Researcher: A loop tyrosine stands out among the helices at this site on the target, a HEAT repeat domain-containing protein from Lachnoclostridium.

The target sequence is: MKVQRKEGLSMFGIGGSTEEKMQHLVRKKQWEKLRGKYLYSDANTRICLAKACGDSKSDESVNLLLAILEGNEEEVQIAALSALGKVGTDHVTSTLHLLLEKVPSENSKLRDAVLNSLNQIRNR

The starting antibody Fv is: VH: QVQLQQSGAELMKPGASVKISCKATGYILGFGPIEWVKQRPGHGLEWIGEIYIFSGTTHYNEKFKGKATFTADKSSNTAYMQLSSLTSEDSAVYYCARAELTEGGGIFYWGQGTSVTVSS VL: DIKMTQSPSSMYASLGERVTITCKASQDIDNILNWFQQKPGKSPKTLIYRADKLKDGVPSRFSGSGSGQDYSLTISSLEYEDMGIYYCLQYSDLPLTFGSGTKLEIK

Predicted structure:
Amino acid sequence: MKVQRKEGLSMFGIGGSTEEKMQHLVRKKQWEKLRGKYLYSDANTRICLAKACGDSKSDESVNLLLAILEGNEEEVQIAALSALGKVGTDHVTSTLHLLLEKVPSENSKLRDAVLNSLNQIRNR
Amino acid sequence: QVQLQQSGAELMKPGASVKISCKATGYILGFGPIEWVKQRPGHGLEWIGEIYIFSGTTHYNEKFKGKATFTADKSSNTAYMQLSSLTSEDSAVYYCARAELTEGGGIFYWGQGTSVTVSS
Amino acid sequence: DIKMTQSPSSMYASLGERVTITCKASQDIDNILNWFQQKPGKSPKTLIYRADKLKDGVPSRFSGSGSGQDYSLTISSLEYEDMGIYYCLQYSDLPLTFGSGTKLEIK
């Protein structure tokens, strides 16, 4: 009985607690706290931040997603691109085209993420 | 690689306003916020606030609201800080700074500084 | 606001000596801390990021350590060119906040 609560906390407490806090902050539009606490955290936390920003259409979510995208960690970039597909506007498309020009042609995973994001923005 | 180039030193009279520029180069996209920092002898370093050049979104340290105003020019990738109603307390070196995201976190790069002197 | 308490405020050390400078944050900052050096009349130069990661081009005699609220910068063997003022910066929360600085002089 007690073991189930301990196992739940140990398995999901760190990541789940941070993800839930981010989702709460996004819903409450606490953008300064999100920027302050998470923008310069580790890569896994930035992936969670990108996903949470994808739940809210706003200039602040796009700001954070673009800042995250500027980093050089591919999985973080892919998470930011996925979120930008959901919440980005026409203002983002020229930026994503510039990014596409700079992604090496052999990096098909990142190129596909950029193209998919652009397609999602177009079809909204 | 990343570079922040600031405008030159300013000699100002009390009550005037001054506008300092910070041009970012060497960034692929340039979307992270530009930070503004004040340094006075004996007062250490104080964060004034930040601006996202792309959108113009700002966050200010409460201590500097009403003193500092940030603007940006997206086409030239340049951030600006205006200081209003200058007093001797505003005499300082002002830096712009920006973190580059790398594995594990951000690394701050600093502009060369802009000295503002307010003569009484 | 997160207060950064840096110590010592100044120190004298001999060439080749091991030097340690500390910063204590008023709350957990999850290692989201830079150490930087500033020489007279120069802009700040980042040495350490994310508390313990050496910036490319910085001599390996510099190292950072710590977690939670307590952080240290160590110079394993002091060299003449290491004279200057050292600062910590937390960038976990807005407003960004700095340690008060440590002036390092060689005797």

How do they meet?

Modeller: Every structure and outcome here is computed, by predicting the complex and scoring its interface, rather than measured. Numbering runs sequentially along each chain. That tyrosine, target Tyr40, lies against heavy Ala99 and Leu101 and light Tyr91. Target Arg35 forms salt bridges with heavy Glu35 and Glu50, while target Glu70 hydrogen-bonds to the CDR-H1 backbone.

Researcher: What does the first round, heavy G104D in CDR-H3, do?

Modeller: Gly104 has no lasting contact with the target. The mutation ranks better and is kept. Asp104 only grazes target Asp42, which hardly explains the gain, though a new salt bridge between light Asp93 and target Lys37 may contribute.

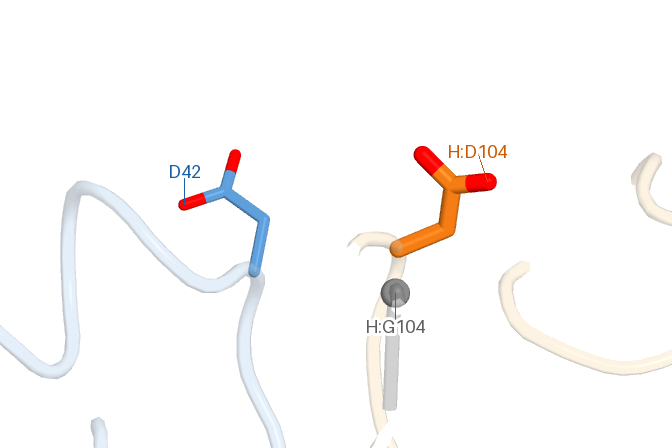
Heavy G104D beside target Asp42, with the old side chain gray, the new one orange and target residues blue. In every panel, a dashed line is a polar contact in that particular model; some don't hold up in repeat predictions, and the text doesn't count them.

Researcher: What about heavy F31Y/L101Y?

Modeller: Phe31 in CDR-H1 rests against target Leu66, Glu70 and Thr95, and Leu101 in CDR-H3 against target Tyr40, Arg46 and Gly71. The pair is predicted to destabilize the complex and is dropped. Tyr31 loses Glu70, while Tyr101 adds target Leu39 and Glu70. Larger, more polar side chains may fit poorly here, but neither can be blamed individually.

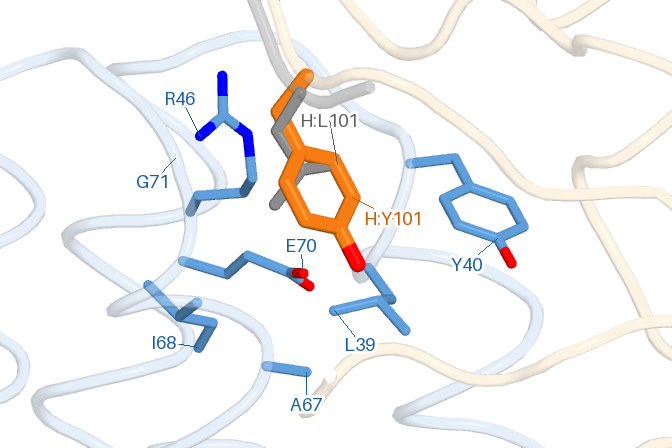
Heavy L101Y among target Leu39, Tyr40, Arg46, Glu70 and Gly71.

Researcher: And heavy F31L alone?

Modeller: It replaces the same ring against target Leu66, Glu70 and Thr95, and ranks level with the best design so far, so Phe31 stays. Leucine keeps those neighbours and adds a backbone hydrogen bond to Glu70, suggesting that an aromatic ring is unnecessary.

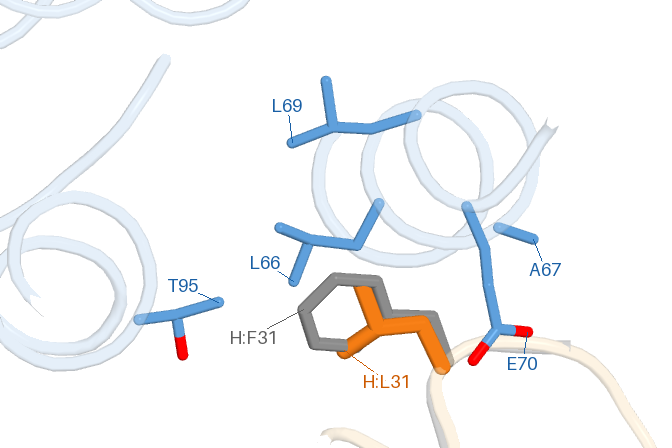
Heavy F31L near target Leu66, Glu70 and Thr95.

Researcher: How does heavy I28K, in the same loop, fare?

Modeller: Ile28 just brushes target Glu70. Predicted binding is about the same, and the mutation is left out. Lys28 makes a backbone hydrogen bond to target Lys102, and heavy Leu29 reaches target Leu99, but light Asp93 loses its salt bridge. These changes may cancel.

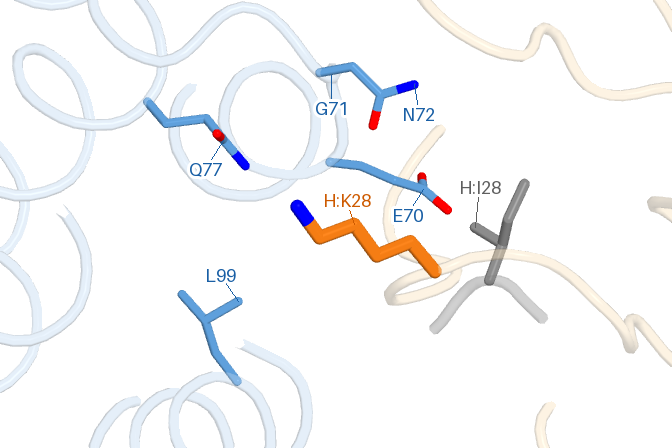
Heavy I28K with target Glu70, Gly71, Asn72 and Leu99.

Researcher: What happens with heavy F31L/P33Y?

Modeller: Phe31 has the contacts already described, and Pro33, also in CDR-H1, touches target Leu39. This design is expected to be a stronger binder, and both mutations carry forward. Leu31 behaves as before, while Tyr33 spans target Arg35 and Leu39. Target Glu70 gains backbone hydrogen bonds from heavy Ile28 and Leu29 but loses its bonds to heavy Gly32 and Arg98. Since F31L alone is neutral, the broader ring at 33 probably supplies the gain, perhaps in concert with the leucine.

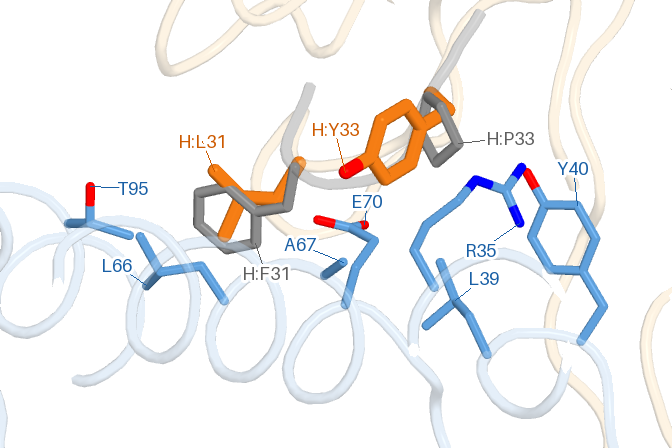
Heavy F31L/P33Y with target Arg35, Leu39, Leu66, Glu70 and Thr95.

Researcher: What if that leucine changes again, with heavy L31S?

Modeller: Leu31 sits against target Leu66, Glu70 and Thr95. The score hardly moves, so leucine remains. Serine keeps the backbone bond to Glu70 and adds hydrogen bonds to Glu70 and the Leu66 backbone, which plausibly offset the lost packing.

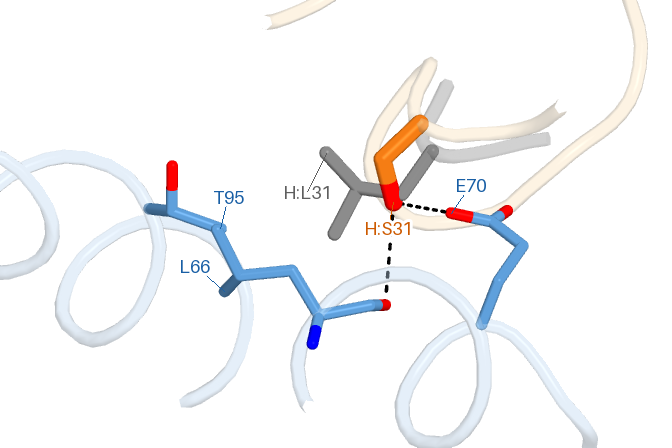
Heavy L31S beside target Leu66, Glu70 and Thr95.

Researcher: And heavy S55N/F108A?

Modeller: Ser55 in CDR-H2 hydrogen-bonds to target Asn63, and Phe108 in CDR-H3 leans on target Tyr40. The result ranks far worse and is discarded. Asn55 still bonds to Asn63, but Ala108 has no persistent contact, and among other shifts heavy Leu101 loses target Arg46. Removing the ring beside Tyr40 is the likelier cause, although this round does not separate the mutations.

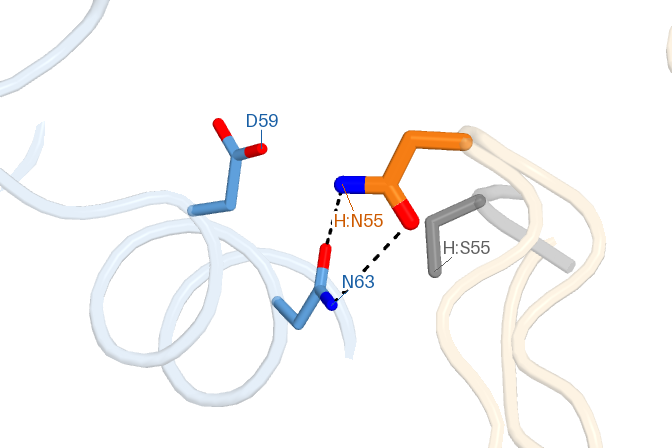
Heavy S55N near target Asp59 and Asn63.

Researcher: What comes of heavy G30P with light L94Y?

Modeller: The Gly30 backbone in CDR-H1 bonds to target Glu70, while Leu94 in CDR-L3 touches target Glu32, Arg35 and Gly36. Predicted stability is essentially unchanged, and neither is kept. Proline, which has no amide hydrogen, loses the bond. Tyr94 retains Glu32 and hydrogen-bonds to Arg35, and heavy Arg98 regains its salt bridge to Glu70, possibly compensating.

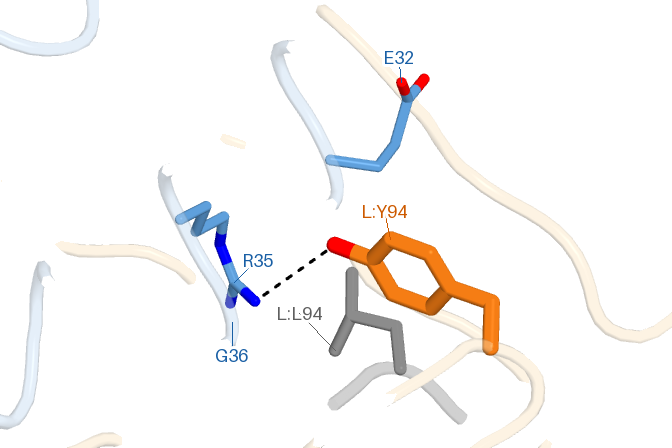
Light L94Y with target Glu32, Arg35 and Gly36.

Researcher: And next door, light D93E?

Modeller: Asp93 now only skims target Gly36 and Lys37. The variant ties with the best design so far, so aspartate stays. Glu93 makes a backbone-to-backbone hydrogen bond with Gly36, so its longer side chain seems to add little.

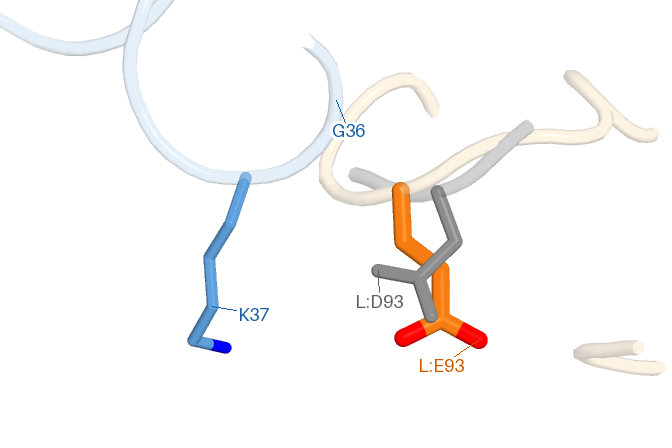
Light D93E beside target Gly36 and Lys37.

Researcher: How about heavy E103R with light I32L?

Modeller: Glu103 in CDR-H3 bonds through its backbone to target Ala43 and Glu73 and lies against the latter. Ile32 in CDR-L1 scarcely reaches target Lys37. The pair is superior by the score and is adopted. Arg103 keeps the same contacts, Leu32 meets target Ser41, and light Asp93 forms a salt bridge with target Lys33, though heavy Ile28 and Gly30 lose their bonds to target Glu70. Relieving charge repulsion near Glu73 may help, but neither mutation can take sole credit.

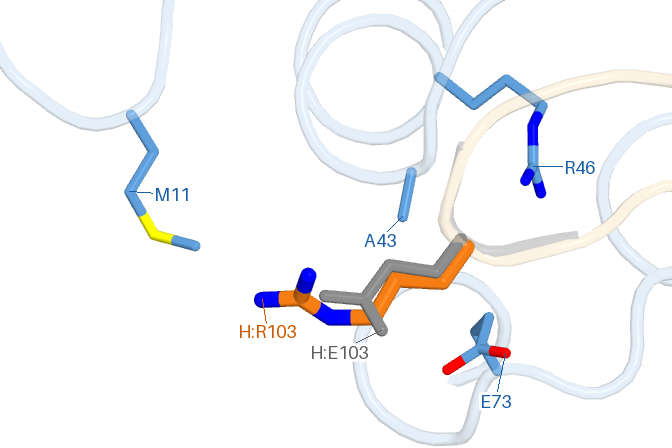
Heavy E103R among target Ala43, Arg46 and Glu73.

Researcher: What does light L32R do from there?

Modeller: Leu32 rests on target Ser41. Expected binding is similar, and leucine is retained. Arginine hydrogen-bonds to Ser41 instead, apparently an even exchange.

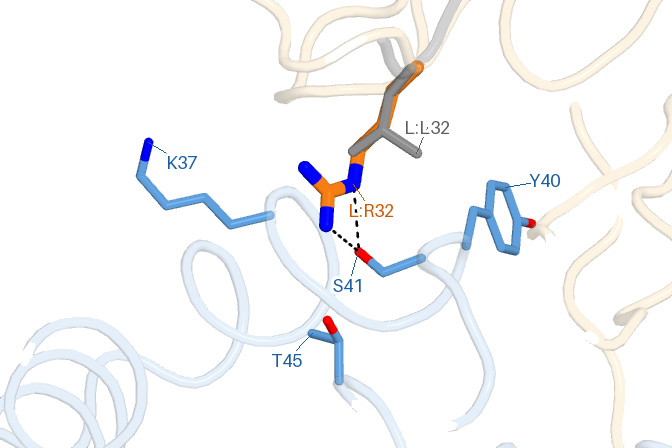
Light L32R near target Lys37, Tyr40 and Ser41.

Researcher: And heavy E35F with light S92W?

Modeller: Glu35 in CDR-H1 pairs with the charge of target Arg35 and hydrogen-bonds to target Tyr40. Ser92 in CDR-L3 lightly contacts target Gly36 and Lys37. By the score, this design is inferior, and it is set aside. Trp92 lies against Lys37, but Phe35 makes no stable contact, and heavy His59 and light Leu94 both lose Arg35. Taking away that arginine's acidic partner is a plausible cause, though the bulky tryptophan may share the blame.

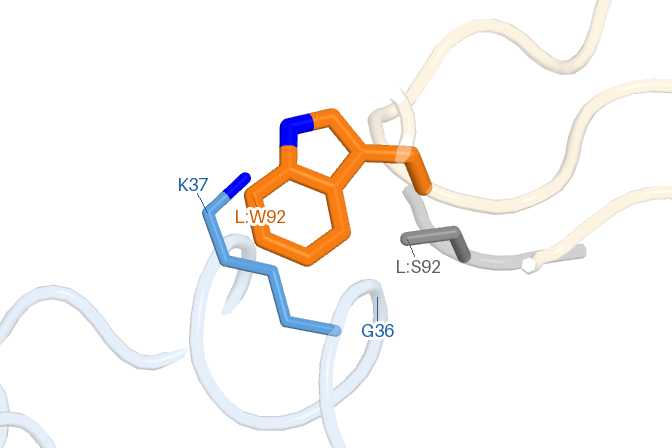
Light S92W beside target Gly36 and Lys37.

Researcher: What about heavy Y33F?

Modeller: Tyr33 covers target Arg35 and Leu39. The two versions rank alike, so tyrosine stays. Phenylalanine holds the same contacts, suggesting that the ring matters more than the hydroxyl.

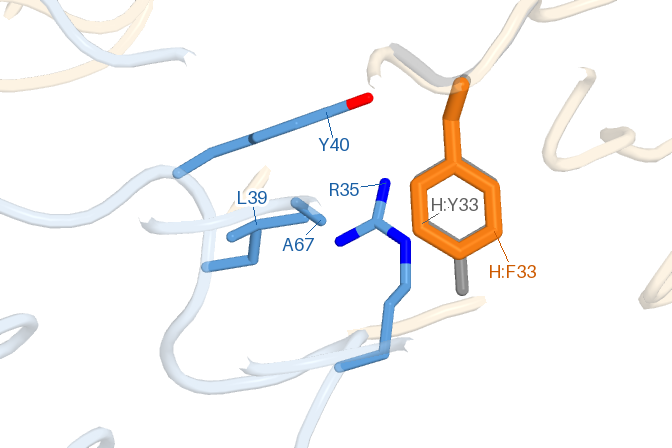
Heavy Y33F with target Arg35, Leu39 and Tyr40.

Researcher: And heavy Y52A with light S92G?

Modeller: Tyr52 in CDR-H2 lies along target Asn63 and Ala67 and hydrogen-bonds to their backbone, while Ser92 brushes target Gly36 and Lys37. The pair is predicted to leave stability about where it is, and is not adopted. Ala52 loses contact, and Gly92 remains marginal. Heavy Thr57 gains a hydrogen bond to Asn63, but the contacts do not fully explain this tolerance.

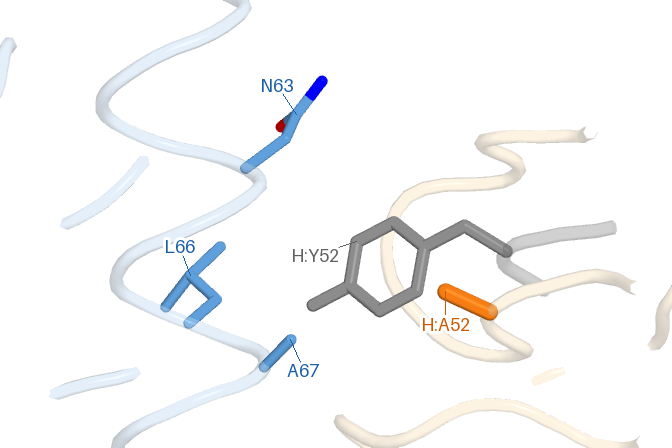
Heavy Y52A near target Asn63, Leu66 and Ala67.

Researcher: Which design is best overall?

Modeller: The one carrying heavy F31L/P33Y/E103R/G104D and light I32L. It ranks far better than the start, and its interface is predicted with confidence.

Its sequence is: VH: QVQLQQSGAELMKPGASVKISCKATGYILGLGYIEWVKQRPGHGLEWIGEIYIFSGTTHYNEKFKGKATFTADKSSNTAYMQLSSLTSEDSAVYYCARAELTRDGGIFYWGQGTSVTVSS VL: DIKMTQSPSSMYASLGERVTITCKASQDIDNLLNWFQQKPGKSPKTLIYRADKLKDGVPSRFSGSGSGQDYSLTISSLEYEDMGIYYCLQYSDLPLTFGSGTKLEIK

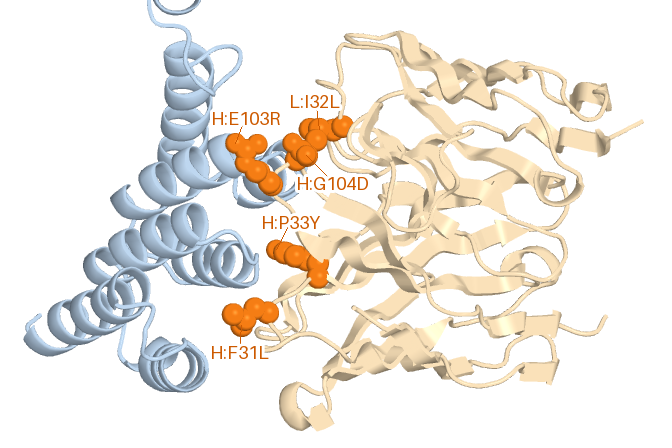
The whole final complex, with the target pale blue, the binder pale orange and side chains that differ from the start as orange spheres.

Researcher: So what does this target want from a binder?

Modeller: The predictions favor hydrophobic side chains around target Tyr40, notably heavy Leu101 and Phe108 and light Tyr91. At target Arg35 they favor acids at heavy 35 and 50, plus an aromatic ring at heavy 33 that also covers target Leu39. Target Glu70 takes hydrogen bonds from the CDR-H1 backbone, and arginine at heavy 103 may suit target Glu73 better than another acid. Heavy 31 accepts phenylalanine, leucine or serine, and light 32 accepts leucine or arginine. Judging from paired mutations only, the predictions argue against shrinking heavy 108, making heavy 35 hydrophobic, or placing tyrosines at both heavy 31 and 101.